# Shaping a nanobody against the toxin CcdB

The target is CcdB from Sphingopyxis, a member of a bacterial toxin family known for poisoning DNA gyrase. The site combines hydrophobic side chains on strands and a neighboring loop with an acidic edge.

Target sequence: MAQLDVFRTDEGEYLLDFQSDTLDHYNTRFVIPLVSPDHGPKLAERLNPVFAIDDEPMALYTQFALTVPVADLKYFVTSLSDQHYLVMSALDMLISGY

Starting nanobody: QVQLQESGGGSVQPGGSLTLSCAASGYSLSDQSVGWFRQAPGKENEGVAAINWNGSYITYADSVKGRFTISRDNAKDTVYLRMNSLKPEDTAIYYCASPYWSSSRQKIEFYWGQGTQVTVSS

Predicted structure:
């Protein structure tokens, strides 16, 4: 698995793998949730970037990045690596800096 | 047992300032994203601010931009919400929350704090 791979779980969670490829030796990954705008209980912040995943619009909740065991990243959906510049640019638009 | 605890709430006059703190026991915040949420009487929960594990991604609700600042001190394992220029509309119970992955339920879930009251009135 590589940075910017998107996975789906048995329970329908969509997760963007954001972990650097140099950290592939760990049994966990840093992921960023992708949430359908139509889901119930929102993880929600306003103005999160939206990407098409499996032809569905999904908002990237960067501010709620978390770690997930590799064993739970079961179903590869797609990679956003060929959109790396666009993904990173969209994330920068949400973050005021540091 | 994981517990998040807010502190720093209180009563202030409009235009005043407060700083809230969020700390955890049984859980380290230093590698985790943290959000601040609030609930006013008769209203739904709303997100106020959020910060990722290393501070590189920060988000604010439009209603608090320019007035509130979220920050973290990973050496102290603590997340802060500095609230300036407080308005009566900011009166609410403020909660910190941190997402985690539940392997047993295969879902993203949140740890929540107990809440701290902030009251802004003249």
């Amino acid at each position: 698995m590589a940075q910017l791979d998107v996975f789906r779980t048995d329970e329908g969670e969509y997760l963007l793998d954001f972990q650097s490829d140099t950290l592939d030796h760990y049994n966990t990954r840093f992921v960023i949730p992708l949430v359908s705008p139509d889901h119930g209980p929102k993880l929600a912040e306003r103005l999160n970037p939206v990407f098409a995943i499996d032809d569905e619009p999904m908002a990237l909740y960067t501010q709620f990045a978390l770690t997930v065991p590799v064993a739970d990243l079961k179903y590869f959906v797609t990679s956003l690596s060929d959109q790396h510049y666009l993904v990173m640019s969209a994330l920068d638009m949400l973050i005021s800096g540091y | 047992q994981v517990q998040l605890q807010e502190s720093g709430g209180g009563s202030v006059q409009p235009g005043g300032s407060l700083t809230l703190s969020c700390a955890a026991s049984g859980y380290s915040l230093s590698d985790q994203s943290v959000g601040w949420f609030r609930q006013a009487p008769g209203k739904e929960n709303e997100g106020v601010a959020a910060i990722n594990w290393n501070g590189s991604y920060i988000t604010y609700a439009d209603s608090v931009k320019g007035r509130f600042t979220i920050s973290r001190d990973n050496a102290k394992d603590t997340v802060y919400l500095r609230m300036n220029s407080l308005k009566p509309e900011d009166t609410a119970i403020y909660y910190c929350a941190s997402p985690y992955w539940s392997s047993s339920r295969q879902k993203i879930e949140f740890y929540w704090g107990q809440g701290t009251q902030v009251t802004v009135s003249s």

All structures and changes in binding here come from computation, not experiment. Numbering runs sequentially along each chain, with no antibody scheme. Every replacement is in the nanobody, and each variant is compared with its parent, the best design so far.

At the start, binder Ser33, Phe37, Pro99 and Phe110 surround target Phe64. The nanobody's third binding loop, CDR3, crosses the strands to reach target Glu11, Glu13 and Asp72.

## CDR3 and the acidic edge

What happens with histidine in place of Gln32, alanine in place of Ser33 and isoleucine in place of Ser103? Gln32 has no steady partner. Ser33 rests against target Phe64 and hydrogen-bonds to the backbone on either side of it, while Ser103 bonds to target Asp72.

Prediction: The variant comes out behind, with no reliable pose. Neither alanine nor isoleucine can make serine's side-chain hydrogen bonds, but the cost cannot be assigned to one replacement.

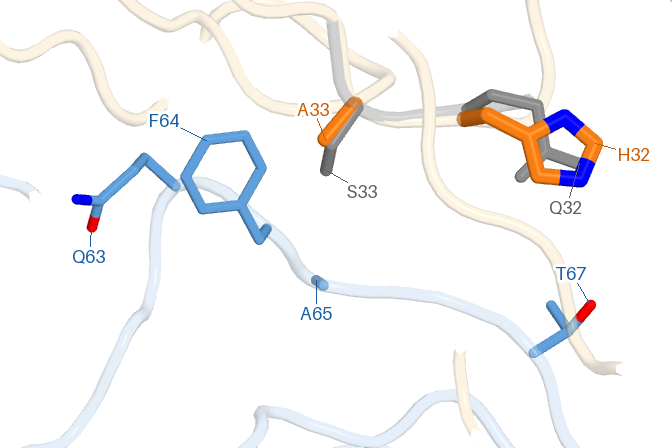
Alanine in place of Ser33 and histidine in place of Gln32, laid onto the parent's pose near target Gln63, Phe64 and Ala65, with old side chains gray, new ones orange and target residues blue. Each close-up shows one of several predicted models, with close polar atoms joined by dashes; the text goes by what most predictions agree on, which may be fewer bonds.

How does the design fare with alanine in place of Asn54, tyrosine in place of Trp101, and leucine in place of both Lys107 and Ile108? Asn54 makes no lasting contact. Trp101 covers target Thr9, Glu13, Leu15, Val68 and Pro69 and hydrogen-bonds to Asp72. Lys107 meets target Glu11, and Ile108 meets target Glu13, Leu15, Pro33 and Leu66.

Prediction: Predicted affinity falls, and the binder's placement is uncertain. Three contacting side chains change together, so the cause stays open.

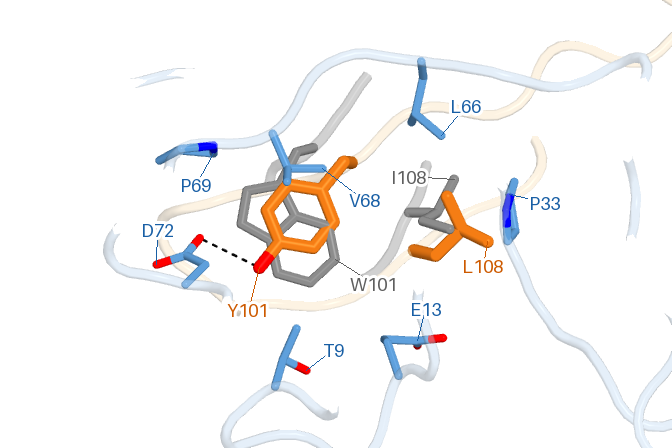
Tyrosine in place of Trp101 and leucine in place of Ile108, near target Glu13, Leu66 and Asp72.

What about phenylalanine in place of Tyr100, alanine in place of Ser103 and glutamate in place of Arg105? Tyr100 grazes target Leu66, Ser103 hydrogen-bonds to target Asp72, and Arg105 brushes target Glu11.

Prediction: The set is computed to be unfavorable and yields no dependable pose. Removing a hydrogen bond while adding negative charge near an acidic edge may be responsible.

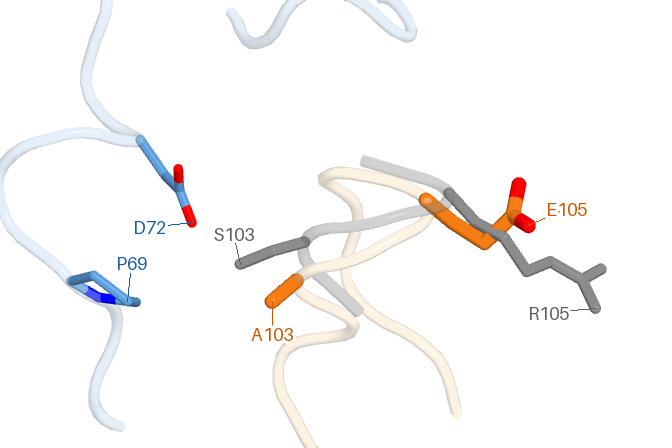
Alanine in place of Ser103 and glutamate in place of Arg105, with target Pro69 and Asp72.

What follows from threonine in place of Ser28, leucine in place of Pro99 and tyrosine in place of Trp101? Ser28 has no steady contact, Pro99 lies against target Phe64, and Trp101 spans the strands to target Asp72.

Prediction: Predicted affinity rises sharply, and this variant becomes the parent. Leu99 reaches target Pro33 as well as Phe64, plausibly filling hydrophobic space. Tyr101 keeps the bond to target Asp72 and meets Leu66. The pose shifts, bringing framework Asn45 against target Pro41 and Lys42, while Ser33 loses its bond to target Ala65. Tyr101 also appears in an earlier losing variant, so the credit belongs to the combination.

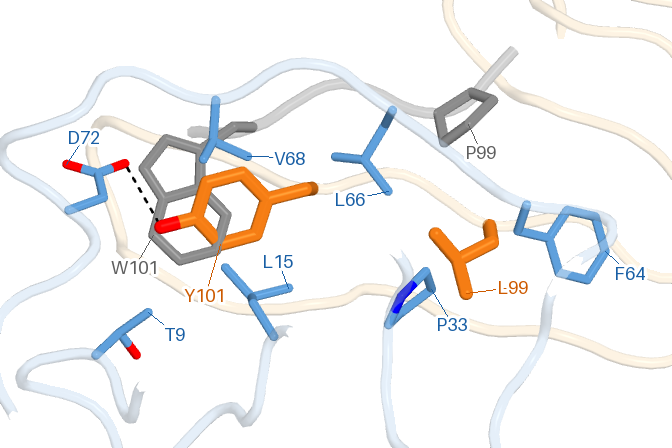
Tyrosine in place of Trp101 and leucine in place of Pro99, near target Pro33, Phe64, Leu66 and Asp72.

What is the effect of histidine in place of Gln32, aspartate in place of Asn54, threonine in place of Tyr100 and isoleucine in place of Ser103? Only Ser103 steadily engages the target, touching its Pro69 and hydrogen-bonding to its Asp72.

Prediction: The variant comes out ahead, and all four replacements carry forward. Ile103 stays against target Pro69, although both it and Gln106 now lack bonds to target Asp72. Lys107 gains contact with target Glu13, and Trp112 with target His39. A nonpolar side chain may suit the proline ring in this pose, but its contribution is not isolated.

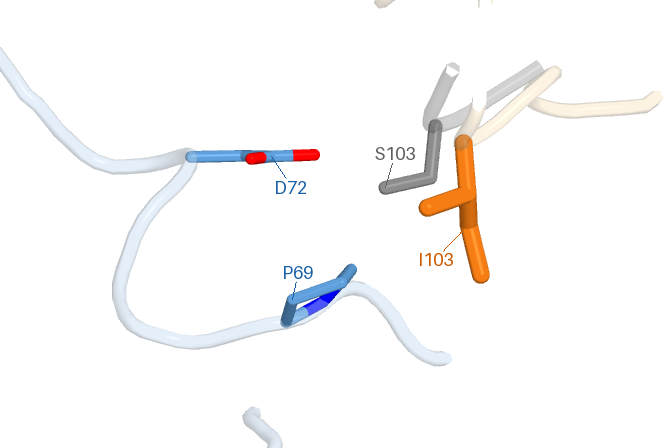
Isoleucine in place of Ser103, beside target Pro69 and Asp72.

## Around target Phe64 and the CDR2 flank

What comes of aspartate in place of both Ser33 and Tyr111, proline in place of Gly35 and phenylalanine in place of Leu99? Ser33 and Leu99 contact target Phe64, which Gly35 grazes. Leu99 also meets target Pro33, and Tyr111 skims target His39.

Prediction: The combination is predicted to be strongly deleterious, and no pose can be trusted. Charge and bulk may fit poorly around target Phe64, and proline could distort the binder's strand.

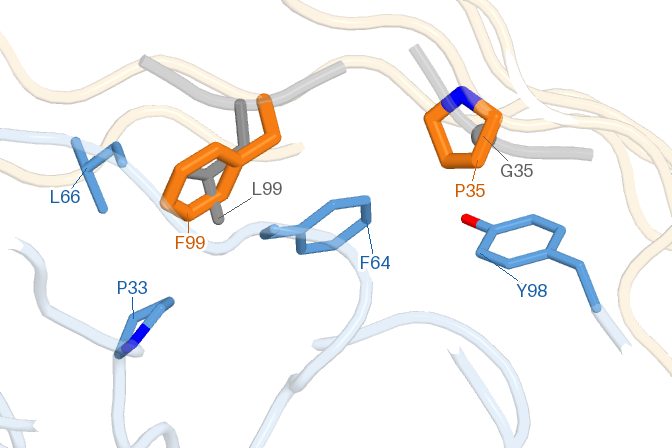
Phenylalanine in place of Leu99 and proline in place of Gly35, near target Pro33 and Phe64.

How does binding respond to phenylalanine in place of Val34, tyrosine in place of Thr59, asparagine in place of Ile103 and lysine in place of Gln106? Val34 brushes target Phe64, Thr59 meets target Leu94, Ile103 meets target Pro69, and Gln106 lies against target Glu11 and Asp72.

Prediction: Predicted affinity falls. Tyr59 adds contacts with target Leu47 and Gly97, but Asn103 hardly reaches target Pro69 and Lys106 leaves target Asp72. A looser CDR3 may outweigh the gains on the flank.

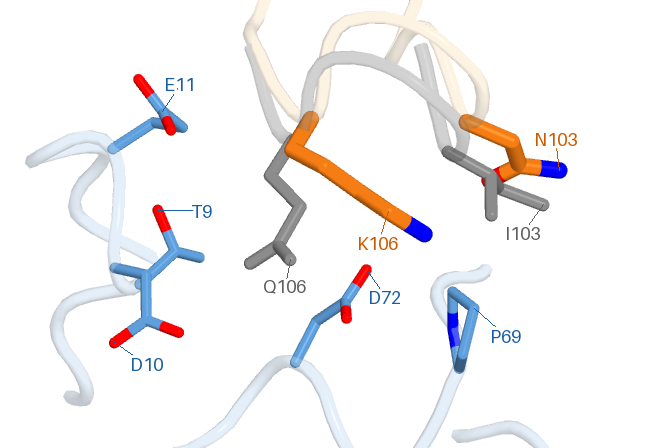
Lysine in place of Gln106 and asparagine in place of Ile103, near target Glu11, Pro69 and Asp72.

What do serine in place of Ala50 and aspartate in place of Ser56 do? Ala50 lightly touches target Gln63, and Ser56 has no regular partner.

Prediction: The pair is computed to be favorable and joins the parent. Ser50 grazes target Gln63 and Tyr98, while Asp56 makes no steady contact. These contacts do not explain the gain.

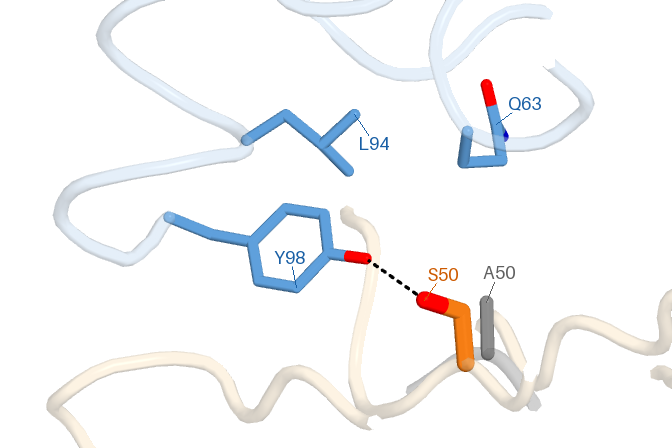
Serine in place of Ala50, near target Gln63, Leu94 and Tyr98.

## The hydrophobic center and its neighbors

What results from glycine in place of Ser50, tryptophan in place of Tyr101 and methionine in place of Phe110? Ser50 makes only glancing contacts. Tyr101 covers target Thr9, Leu66 and Val68 and bonds to Asp72. Phe110 nestles among target Val35, Gly40, Pro41, Tyr61 and Phe64.

Prediction: The variant comes out far behind, without a settled pose. Flexible methionine may fill the hollow around Phe110 less well than a flat ring, though the other replacements could contribute.

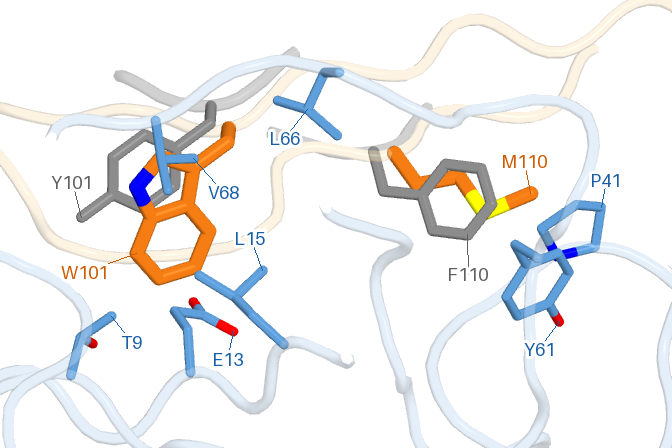
Methionine in place of Phe110 and tryptophan in place of Tyr101, laid onto the parent's pose near target Pro41, Tyr61, Leu66 and Val68.

What if methionine in place of Phe110 comes with tyrosine in place of Leu99, glutamate in place of Thr100 and histidine in place of Tyr101? Leu99 and Phe110 flank target Phe64, Thr100 skims target Leu66, and Tyr101 bonds to target Asp72.

Prediction: Predicted affinity falls steeply, and the complex cannot be modelled confidently. Reshaping three central side chains probably disrupts their shared fit.

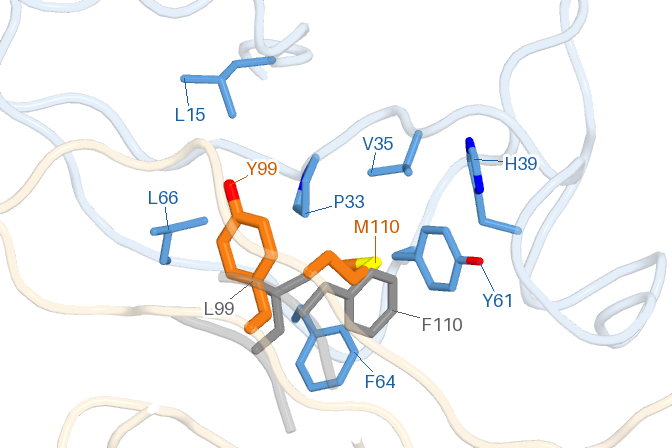
Methionine in place of Phe110 and tyrosine in place of Leu99, near target Pro33, Val35, Tyr61 and Phe64.

How about leucine in place of Ser50, asparagine in place of Ile103 and histidine in place of Arg105? Ser50 brushes target Gln63 and Tyr98, Ile103 rests on target Pro69, and Arg105 grazes target Glu11.

Prediction: This set is computed to be highly unfavorable, leaving the pose in doubt. Leucine may crowd position 50, and asparagine offers the target's proline less nonpolar surface.

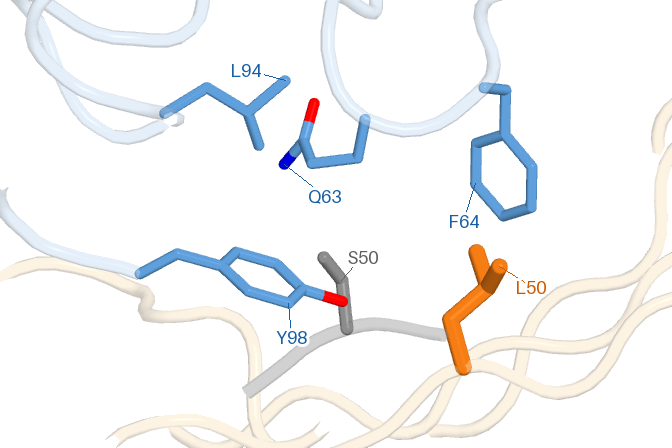
Leucine in place of Ser50, near target Gln63, Phe64 and Tyr98.

Where do glycine in place of Ser50, asparagine in place of Tyr101 and tyrosine in place of Phe110 lead? Ser50 sits by target Gln63, Tyr101 covers the target's strands, and Phe110 fills the hollow beside target Tyr61.

Prediction: The variant lands far behind in the prediction, with no reliable placement. Asparagine probably covers too little surface, and tyrosine brings a hydroxyl to a largely nonpolar spot.

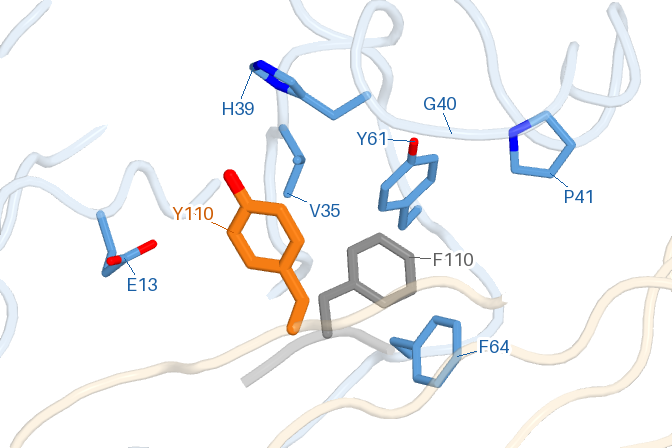
Tyrosine in place of Phe110, among target Val35, Pro41, Tyr61 and Phe64.

## The CDR3 tip

What changes with alanine in place of Leu99, arginine in place of Gln106 and valine in place of Ile108? Leu99 contacts target Pro33 and Phe64, and Gln106 contacts target Glu11 and Asp72. Ile108 touches target Pro33 and makes a backbone hydrogen bond to Glu13.

Prediction: The replacements are predicted to be markedly deleterious. Arg106 forms a salt bridge with target Asp72 but approaches the like charge of target Lys74. Ala99 and Val108 both miss target Pro33, and framework Gln39 loses its bond to target Lys42. These costs apparently exceed the value of the salt bridge.

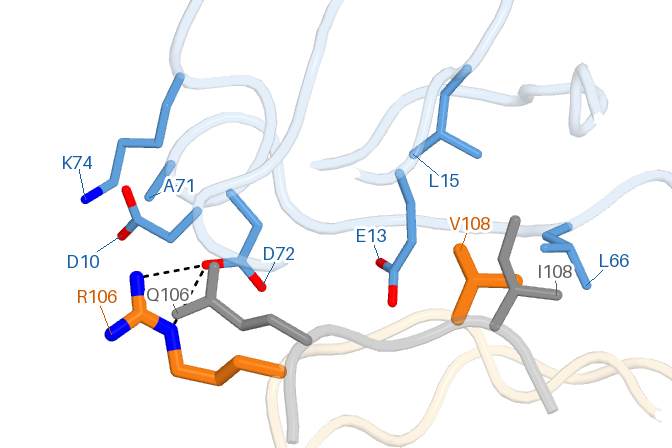
Arginine in place of Gln106 and valine in place of Ile108, near target Glu13, Asp72 and Lys74.

What happens with serine in place of both Val34 and Ile103, and glutamine in place of Arg105? Ile103 lies on target Pro69, while Val34 and Arg105 graze target Phe64 and Glu11, respectively.

Prediction: Predicted affinity falls a long way. Ser103 regains the bond to target Asp72 but gives up Pro69, and framework contacts with target Lys42, Ala44 and Glu45 are lost. Serine at 34 might also unsettle the nanobody's core.

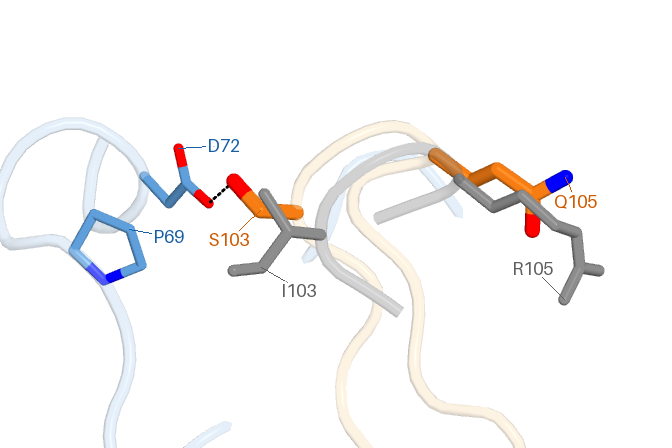
Serine in place of Ile103 and glutamine in place of Arg105, with target Pro69 and Asp72.

## The CDR2 flank and the base of CDR3

How does the parent take aspartate in place of Tyr57, arginine in place of Lys107 and tyrosine in place of Phe110? Tyr57 skims target Leu94 and Ile95. Lys107 bonds to the backbone of target Glu11 and forms a salt bridge with Glu13. Phe110 occupies its hollow.

Prediction: The result is computed to be very unfavorable. Tyr110 bonds to the backbone of target His39 but loses Pro41, Tyr61 and Phe64. Arg107 moves the salt bridge to target Glu11, and Asp57 has no steady contact. Satisfying the hydroxyl may draw the ring out of its hydrophobic seat.

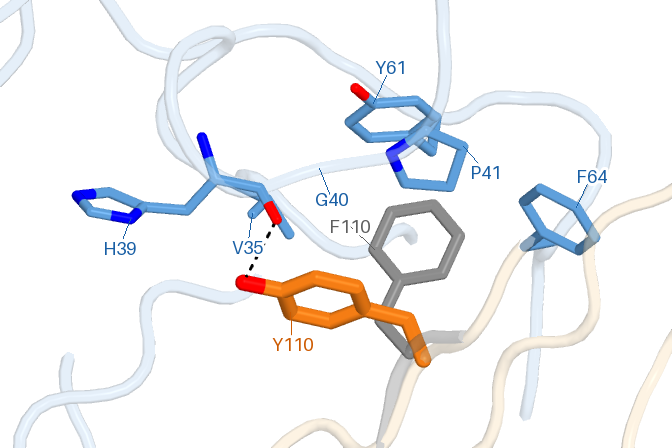
Tyrosine in place of Phe110, near target Val35, His39, Gly40 and Phe64.

What about alanine in place of Thr59 and aspartate in place of Ser98? Thr59 touches target Leu94 and hydrogen-bonds to target Tyr98, while binder Ser98 brushes target Phe64.

Prediction: The pair comes out far behind. Ala59 keeps target Leu94 but loses Tyr98, and Asp98 still only grazes target Phe64. Either the missing hydroxyl or the new charge near the hydrophobic center could account for this.

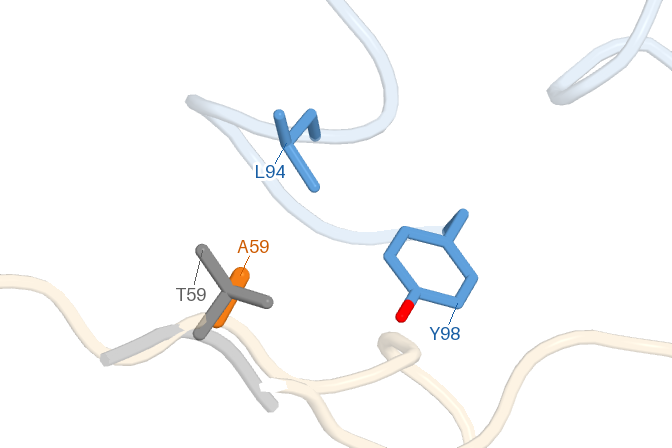
Alanine in place of Thr59, beside target Leu94 and Tyr98.

What follows from alanine in place of Tyr57, tyrosine in place of Leu99, tryptophan in place of Lys107 and leucine in place of Phe110? Tyr57 grazes target Leu94 and Ile95, Leu99 and Phe110 flank target Phe64, and Lys107 pairs with target Glu13.

Prediction: Predicted affinity falls heavily, and no convincing pose emerges. Tryptophan cannot form the salt bridge, and the central fit probably suffers too.

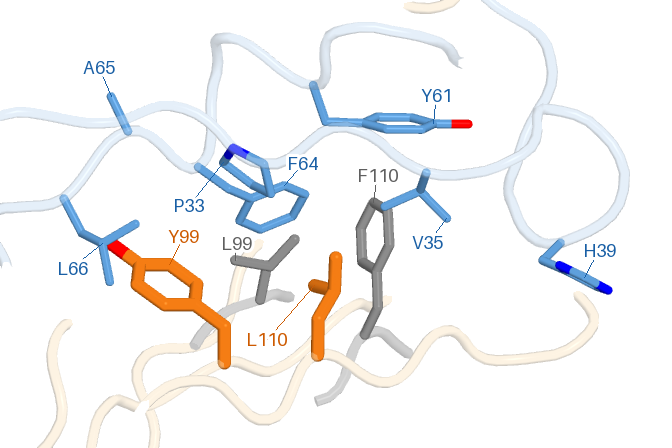
Leucine in place of Phe110 and tyrosine in place of Leu99, near target Pro33, Tyr61 and Phe64.

## The whole interface

The best design carries Thr28, His32, Ser50, Asp54, Asp56, Leu99, Thr100, Tyr101 and Ile103. It comes out far ahead of the start in the prediction, with a confidently modelled interface.

Final nanobody: QVQLQESGGGSVQPGGSLTLSCAASGYTLSDHSVGWFRQAPGKENEGVASINWDGDYITYADSVKGRFTISRDNAKDTVYLRMNSLKPEDTAIYYCASLTYSISRQKIEFYWGQGTQVTVSS

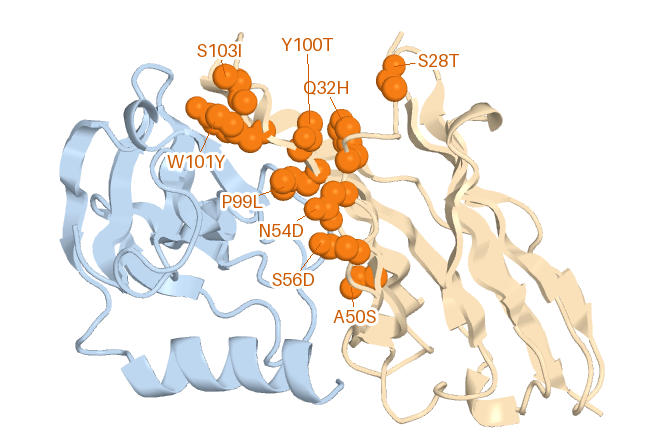
The final complex, with the target pale blue, the binder pale orange and side chains that differ from the start as orange spheres.

The predictions favor a closely fitted hydrophobic center: leucine at binder position 99 against target Pro33 and Phe64, and phenylalanine at 110 among target Val35, Pro41, Tyr61 and Phe64. Toward the acidic edge, they favor tyrosine at 101 bonding to target Asp72, isoleucine at 103 on target Pro69, and lysine at 107 with isoleucine at 108 engaging target Glu13. On the flank, they favor a small residue at 50 and threonine at 59 bonding to target Tyr98. Framework Phe37, Gln39, Asn45, Tyr95 and Trp112 complete the modelled interface along the target loop from His39 to Glu45.

Because replacements come in groups, each preference is an inference. The predictions disfavor variants that replace Phe110, shrink Leu99 or make it aromatic, or put charge beside target Phe64. They also weigh against gaining a hydrogen bond or salt bridge at the expense of hydrophobic fit.